How can a protein grip a helical surface that mixes small, nonpolar side chains with long, charged ones? The nonpolar patches need close cover, while the charges need a partner or access to water. That is the problem posed by this site on the YlxR family protein from Schaalia canis, and the binder is a nanobody.

Target sequence: MKNPSTSLAEQGEGEGDAEGHPRVAPQRTCAGCGGKASRNTLIRVVANADLHLVVDSQRALPGRGAWVHPAPECVAGAQQRRALPRLLKLPGAAPVPSEEFWRELALAALSEAPTASTHE

Starting nanobody: QVQLQESGGGLVQPGGSLRLSCAASGSKVSDAWTGWYRQAPGKQREPVAISITADSTVYAEPVKGRFTISRDNAQNKVYLQMNSLKPEDTAVYYCWLLDLSRLKISWGQGTQVTVSS

Computed backbone of the complex, before any changes:
């Protein structure tokens, strides 16, 4: 037995489809604060083929994703903890995330933040 | 402990300008992310501008081109220059500072900006 009953995590309640059946919402851990949230409320980050980080605003790019709350403390926390390369399993020789990437992530946080997100 | 003190708010006619100031103590502005949020009556608080470094800034779309965030590291202050003000800019404006060594955000008490004829 590998997990007690998590493999049977029946689609309980969450932000899933509410059309007649409760579902377990896909949850992700924010790379900045470590808090869990529905992935629909988080910003997705991926690495491209050159191992540079990009913000995936359409959530359509292939590959492993990392997730960040749309809030400045979570963007800065992800930077400080160097969490994004680790969560994306990048090799140690991968480029350091650029200043432009951090500006793009901060802009996405401003553009997509609900006004009550994580700055309380 | 980090303390933030805003000033510079007031009443201004549409099209006018104001410069908000935020004096910080207990943390260096040069070693922090800083920014401004605002809260209009009956609305939730919303971001206005983020300064990641002195030369790396991000603005919310409604204020882009009209507002400029800047820092004075020697005086440990953050500024928000607000030009071409509109009635929809009426809000309480809050300075914030994120101390990167502790990943702890601190807020000021806010300064009222009212844009009205």
């Amino acid at each position: 037995m590998k997990n007690p009953s998590t493999s049977l995590a029946e689609q309980g309640e969450g932000e899933g489809d509410a059309e007649g059946h409760p579902r377990v919402a896909p949850q992700r851990t924010c790379a900045g604060c470590g808090g869990k949230a529905s992935r629909n409320t988080l910003i997705r980050v991926v690495a491209n083929a050159d191992l540079h980080l990009v913000v995936d605003s359409q959530r359509a790019l292939p590959g492993r994703g990392a997730w960040v709350h749309p809030a400045p403390e979570c963007v800065a926390g992800a930077q400080q903890r160097r969490a994004l390369p680790r969560l994306l399993k990048l090799p140690g020789a991968a480029p350091v995330p650029s200043e432009e990437f951090w500006r793009e992530l901060a802009l996405a946080a401003l553009s997509e933040a609900p006004t009550a997100s994580t700055h309380e | 402990q980090v303390q933030l003190q805003e000033s510079g708010g007031g009443l201004v006619q549409p099209g006018g300008s104001l410069r908000l100031s935020c004096a910080a103590s207990g943390s260096k502005v040069s070693d922090a992310w800083t920014g401004w949020y605002r809260q209009a009556p009956g609305k939730q608080r919303e971001p206005v501008a983020i300064s990641i470094t002195a030369d790396s800034t991000v603005y919310a779309e409604p204020v882009k081109g009209r507002f400029t965030i800047s820092r004075d590291n020697a005086q440990n202050k953050v500024y928000l220059q607000m030009n071409s003000l509109k009635p929809e800019d009426t809000a309480v404006y809050y300075c914030w500072l994120l101390d990167l060594s502790r990943l702890k955000i601190s807020w000021g008490q806010g300064t009222q900006v009212t844009v009205s004829s």

All structures and outcomes here are model predictions, and experiments might show different effects on binding. Numbering runs sequentially along each chain, without an antibody scheme.

At the start, the nanobody's CDR1 and CDR3 loops face the target's stretch from Pro72 to Gln80, while CDR2 faces the stretch from Glu99 to Leu110. Each variant is made from the template, the best design so far, and compared with it. Substitutions always refer to the nanobody.

What happens in CDR2 with Ile50 to Val and Ile52 to Tyr? Result: The variant ranks lower. In the template, Ile50 lies against the target's Ala106 and Leu110, and Ile52 against its Arg103. The variant cannot be placed reliably, so its contacts are unknown. Valine may leave a gap, or tyrosine may crowd its neighbours, but the pair cannot tell us which.

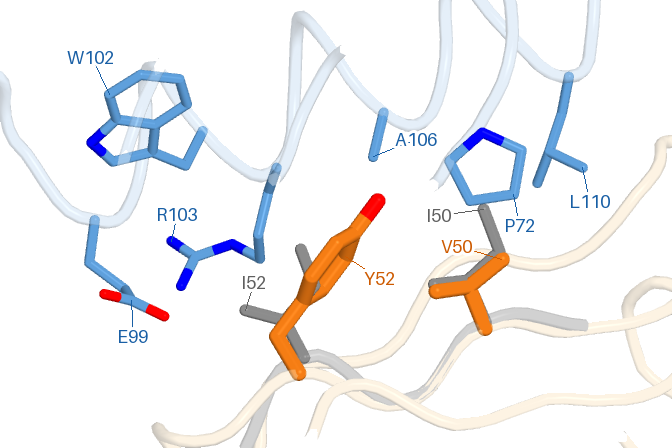
Ile50 to Val and Ile52 to Tyr, laid onto the template's pose near target Arg103, Ala106 and Leu110, with old side chains gray, new ones orange and target residues blue. In every panel, a dashed line is a polar contact in that particular model; a bond that most other predictions lack is treated as absent in the text.

How does Val58 to Arg, also in CDR2, fare? Result: It ranks far lower. Val58 rests against the target's Arg103 and Leu107, and with arginine no dependable pose emerges. A long, positive side chain probably suits neither the like charge nor the nonpolar leucine.

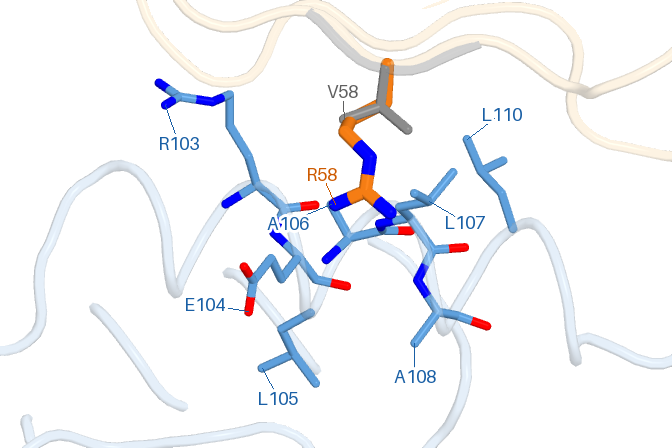
Val58 to Arg, laid onto the template's pose near target Arg103 and Leu107.

What of Ser56 to Lys in CDR2, with Leu100 to Met in CDR3? Result: The pair ranks lower. Ser56 hydrogen bonds to the target's Glu99 and touches Arg103, while Leu100 only grazes the target's Ala76 and Gln80. The new arrangement is uncertain. Lysine could pair with the glutamate, but could also be repelled by the arginine, and methionine's share is unknown.

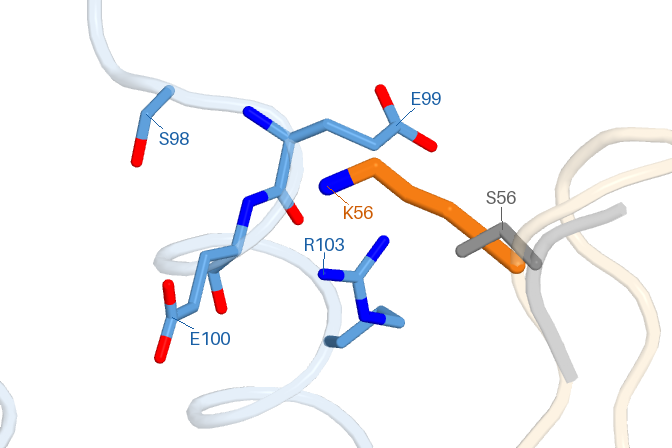
Ser56 to Lys, laid onto the template's pose near target Glu99 and Arg103.

What does Trp33 to Val do in CDR1? Result: This variant ranks lower. The tryptophan covers the target's Val75 and Ala76, and without it the complex has no trustworthy pose. Valine is nonpolar too, but presumably too small to replace the broad ring.

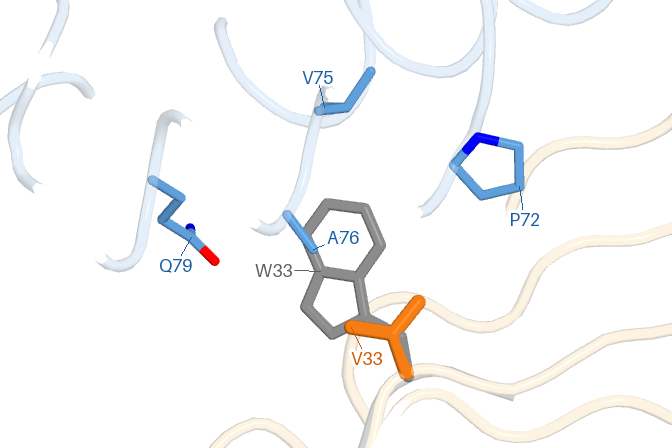
Trp33 to Val, laid onto the template's pose near target Val75 and Ala76.

And if the only substitution is Ser56 to Gly? Result: The ranking is about the same, and the template stays. Glycine gives up the hydrogen bond to the target's Glu99 and hardly reaches Arg103, while the nanobody's Trp107 gains contact with target Ala116. Either the hydrogen bond is worth little here, or the new contact offsets its loss.

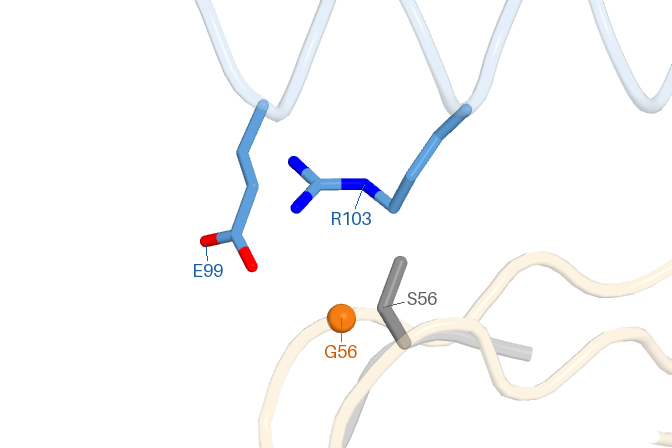
Ser56 to Gly beside target Glu99 and Arg103.

How does CDR3 respond to Leu98 to Tyr with Leu100 to Lys? Result: The design ranks far lower. Leu98 sits against the target's Pro72 and Glu73, whereas Leu100 is peripheral. No reliable pose shows where the replacements go. Tyrosine may be too bulky for that spot, though the added charge could also contribute.

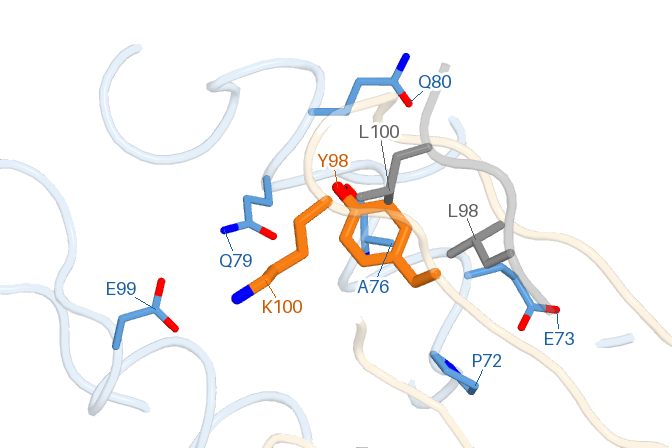
Leu98 to Tyr and Leu100 to Lys near target Pro72, Glu73, Ala76 and Gln80.

Where does Trp33 to Leu with Leu100 to Tyr stand? Result: It ranks far lower than the template, with no well-defined complex. Losing the ring over the target's Val75 and Ala76 is a plausible cause, as with valine, but the tyrosine introduced near target Gln80 may share the responsibility.

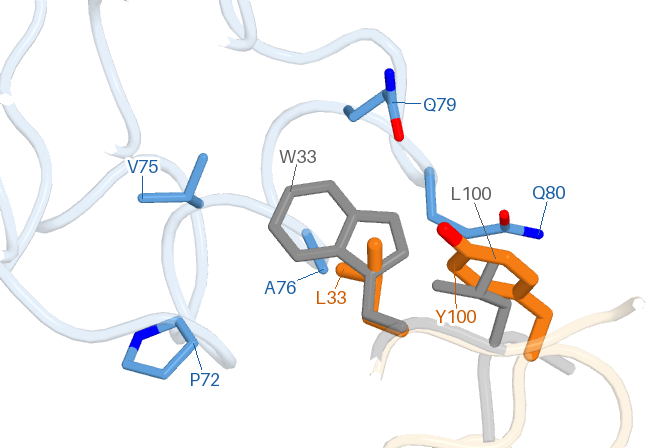
Trp33 to Leu and Leu100 to Tyr, laid onto the template's pose near target Val75, Ala76 and Gln80.

What follows from Trp96 to Arg and Leu100 to Ala, both in CDR3? Result: Together they rank far lower, and the pose is unresolved. Trp96 only brushes the target's Pro72, and Leu100 is also lightly engaged, so the old contacts do not explain the size of the drop. Perhaps these residues help shape the loop.

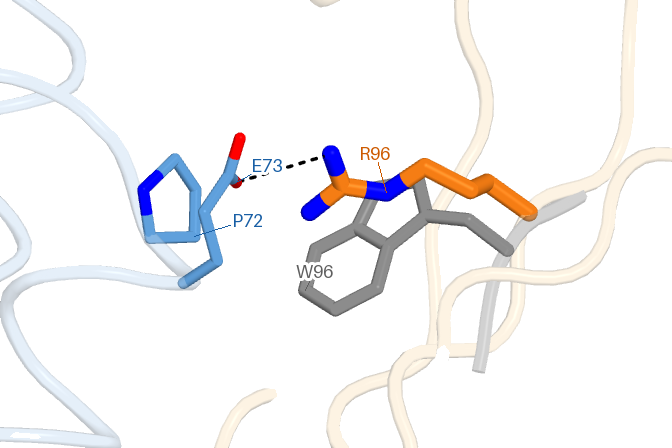
Trp96 to Arg near target Pro72 and Glu73.

What about Ile52 to Val in CDR2 with Leu103 to Ala in CDR3? Result: This combination ranks far lower. Ile52 meets the target's Arg103, and the nanobody's Leu103 lies over target Gly77, where the absence of a side chain allows a close approach. The variant has no credible pose. Both substitutions remove nonpolar bulk, and either could leave a gap.

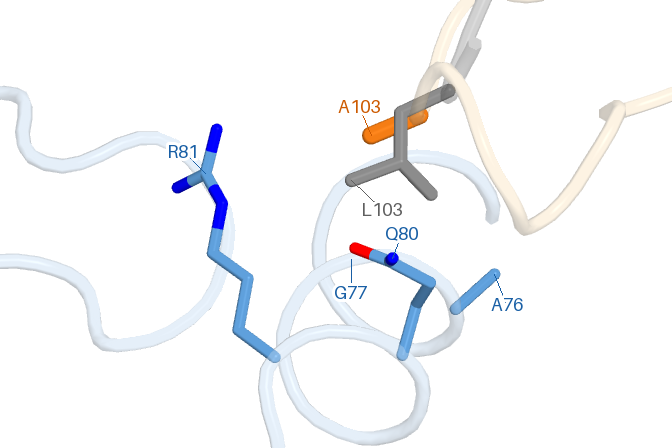
Leu103 to Ala near target Ala76, Gly77 and Gln80.

How does Trp33 to Ile compare? Result: The single substitution ranks far lower, and its contacts cannot be assigned. Isoleucine, like valine and leucine, lacks a flat ring to spread across the target's Val75 and Ala76. Hydrophobicity alone appears insufficient here.

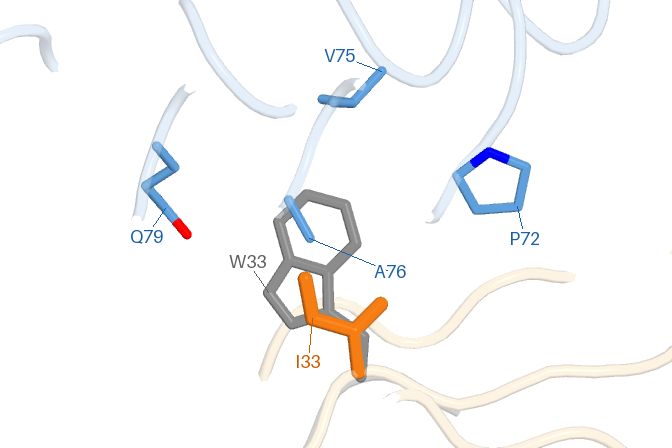
Trp33 to Ile, laid onto the template's pose near target Val75 and Ala76.

What happens with Val58 to Ala? Result: The variant ranks higher and becomes the template. Alanine keeps the contact with the target's Arg103 and lets go of Leu107. Meanwhile, the nanobody's Ile52 reaches target Trp102, and the backbone of its Thr57 hydrogen bonds to target Arg103. A smaller side chain seems to let CDR2 settle against the helix, which also fits the outcome with arginine.

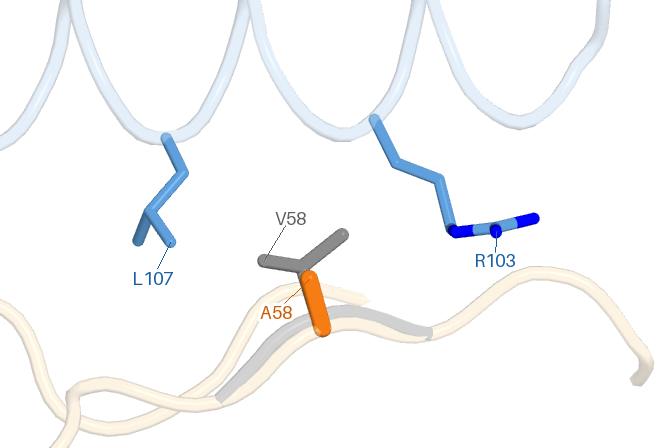
Val58 to Ala near target Arg103 and Leu107, with the old binder laid onto the new pose.

With Ala58 in place, what do Ile50 to Thr in CDR2 and Lys104 to Leu in CDR3 bring? Result: They rank far lower, leaving the binding geometry uncertain. Ile50 covers the target's Ala106 and Leu110, a nonpolar patch probably ill suited to threonine's hydroxyl. Lys104 just skims target Glu73, but losing a positive charge near that acid could matter too.

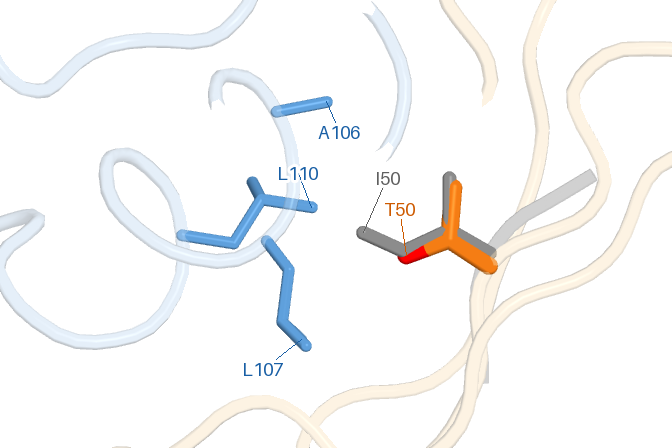
Ile50 to Thr near target Ala106, Leu107 and Leu110.

What is the effect of Ile52 to Leu with Leu98 to Val? Result: This pair ranks higher, and both substitutions join Ala58 in the template. Leu52 keeps the target's Trp102 and Arg103 as partners, and Val98 keeps Pro72 and Glu73. The gains lie elsewhere: the nanobody's Ile50 now meets target Arg103, its Ser56 lies against target Glu99, and its Trp96 closes onto target Pro72. Modest changes of shape apparently improve the surrounding fit, though neither can be credited alone.

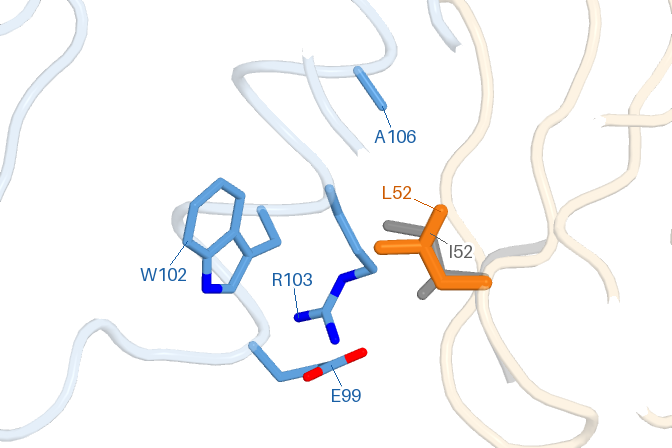
Ile52 to Leu near target Trp102 and Arg103.

How does Trp33 to Phe fare on this template? Result: It ranks lower. Phenylalanine still covers the target's Val75 and Ala76, but the nanobody's Ile50 trades target Arg103 for Leu110, and its Ser56 loses close packing with target Glu99. A backbone hydrogen bond that the template makes from Leu100 to target Gln80 also goes. Tryptophan's larger ring may hold the other loops in register.

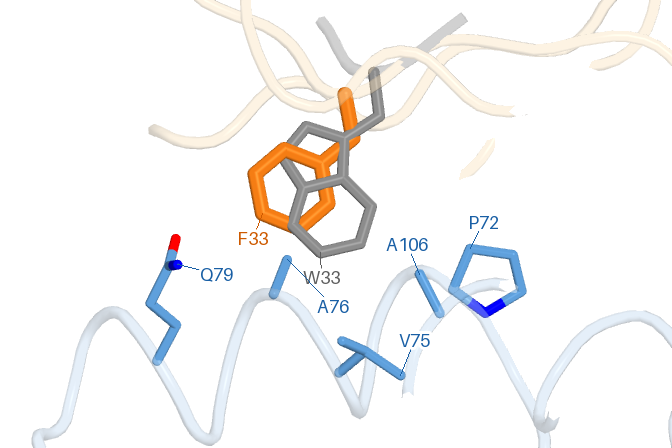
Trp33 to Phe near target Val75 and Ala76.

What comes of Tyr59 to Leu in CDR2 and Ser106 to Thr in CDR3? Result: The variant ranks about level with the template, which is kept. Either residue at position 59 only grazes the target's Leu107, and neither at position 106 makes a lasting contact. These positions probably contribute little to the interface.

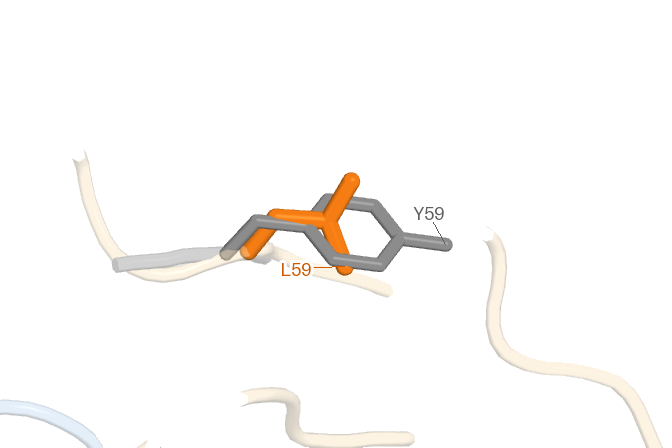
Tyr59 to Leu, with no target residue close enough to be drawn.

What does Leu103 to Thr do in CDR3? Result: On its own, it ranks far lower. Leucine spans the target's Ala76 and Gly77, whereas threonine reaches only Gly77, and the hydrogen bond from the nanobody's Leu100 backbone to target Gln80 disappears. This flat patch seems to need a longer nonpolar side chain, which may also steady the loop.

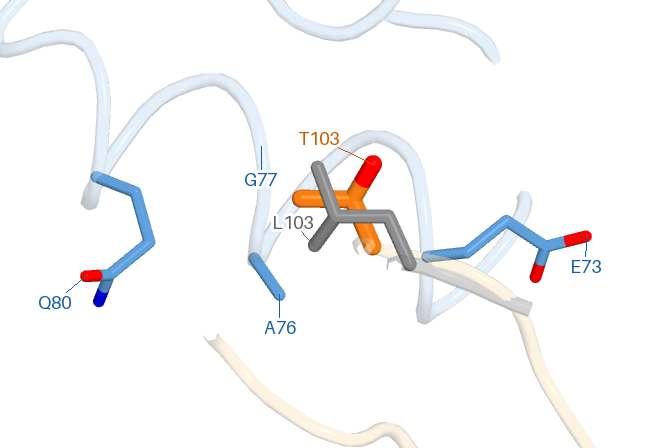
Leu103 to Thr near target Ala76, Gly77 and Gln80.

And Leu100 to Pro together with Leu103 to Phe? Result: The design ranks far lower. Proline, which restricts the backbone and has no amide hydrogen, loses the hydrogen bond to the target's Gln80. Phe103 leaves target Ala76 and lies against Gly77, Gln80 and Arg81. The nanobody's Trp33 gains target Gln79, while its Ile50 loses target Arg103. The new contacts evidently do not compensate, and either substitution could be disturbing the fit.

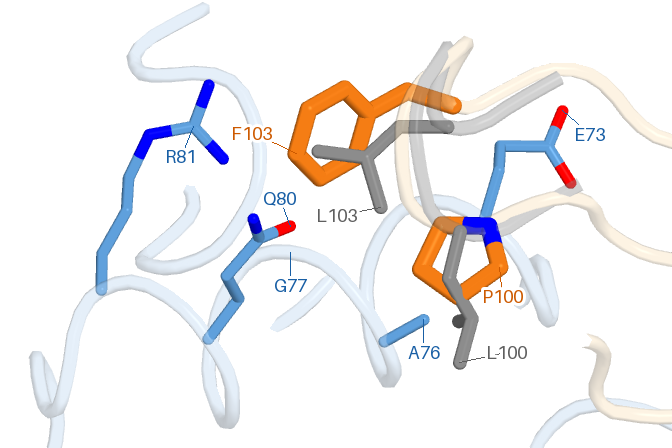
Leu100 to Pro and Leu103 to Phe near target Ala76, Gly77, Gln80 and Arg81.

How do Leu52 to Glu and Tyr59 to Phe turn out? Result: They rank lower. Glu52 touches the target's Arg103 but loses Trp102. The nanobody's Ser56 loses both its hydrogen bond and its packing with target Glu99, and its Ile50 shifts from target Arg103 to Leu110. Phe59 remains marginal, so glutamate is the likelier cause: it removes nonpolar cover and brings a negative charge near target Glu99.

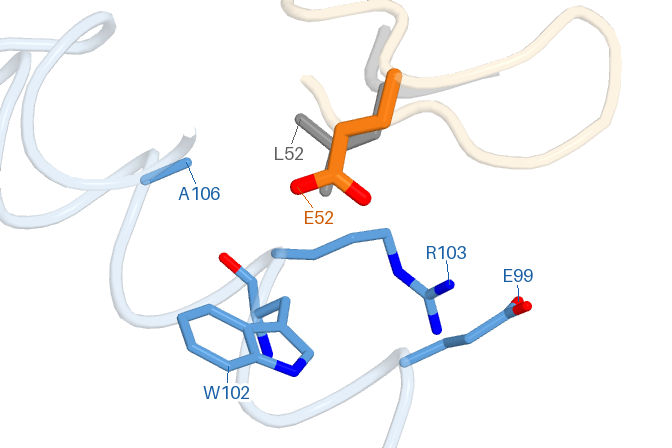
Leu52 to Glu near target Glu99, Trp102 and Arg103.

What does Ala32 to Ser change in CDR1? Result: The ranking hardly moves, and the substitution is not carried forward. Neither residue holds a steady contact with the target, so the added hydroxyl presumably has little to act on.

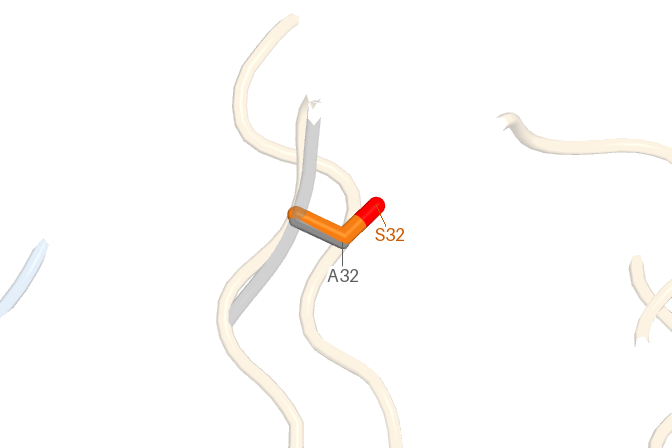
Ala32 to Ser, with no target residue close enough to be drawn.

The best design overall therefore carries Ile52 to Leu, Val58 to Ala and Leu98 to Val. It ranks far higher than the starting nanobody, and its interface is predicted with confidence.

Final nanobody: QVQLQESGGGLVQPGGSLRLSCAASGSKVSDAWTGWYRQAPGKQREPVAISLTADSTAYAEPVKGRFTISRDNAQNKVYLQMNSLKPEDTAVYYCWLVDLSRLKISWGQGTQVTVSS

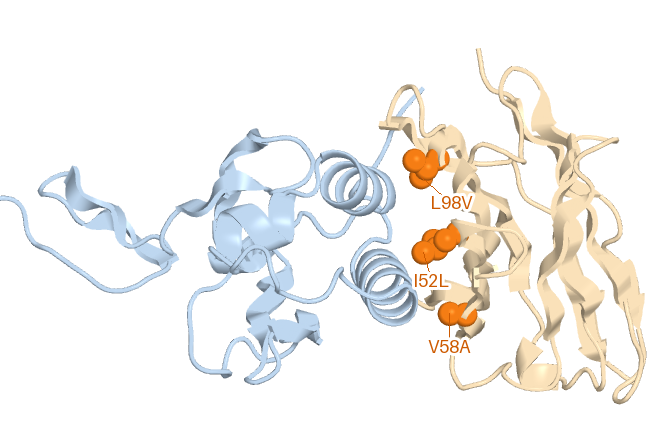
The whole final complex, with the target pale blue, the nanobody pale orange and the side chains that differ from the start as orange spheres.

What, then, does this target want? Over its Pro72 to Gln80 stretch, the predictions favor tryptophan at nanobody position 33 and leucine at 103, covering target Val75, Ala76 and Gly77. The nanobody's Trp96 and compact Val98 meet target Pro72, and its Leu100 backbone bonds to target Gln80.

Along the other helix, they favor nonpolar Ile50 and Leu52 against target Trp102, Arg103, Ala106 and Leu107, with a small alanine at nanobody position 58. The nanobody's Ser56 and Thr57 backbone supply hydrogen bonds, although the serine is dispensable in the starting design. Its Pro47, Arg45, Ile105 and Trp107 extend the modelled interface toward target Leu110, Pro114 and His119, but are untested. Nanobody positions 32, 59 and 106 tolerate the changes tried.

The predictions argue most clearly against a smaller side chain at nanobody position 33, arginine at 58 and threonine at 103. Paired substitutions suggest, less firmly, avoiding polar residues at 50 and 52, a bulky ring at 98 and proline at 100. Overall, they favor closely fitted nonpolar side chains over added charge, even beside the target's charged residues.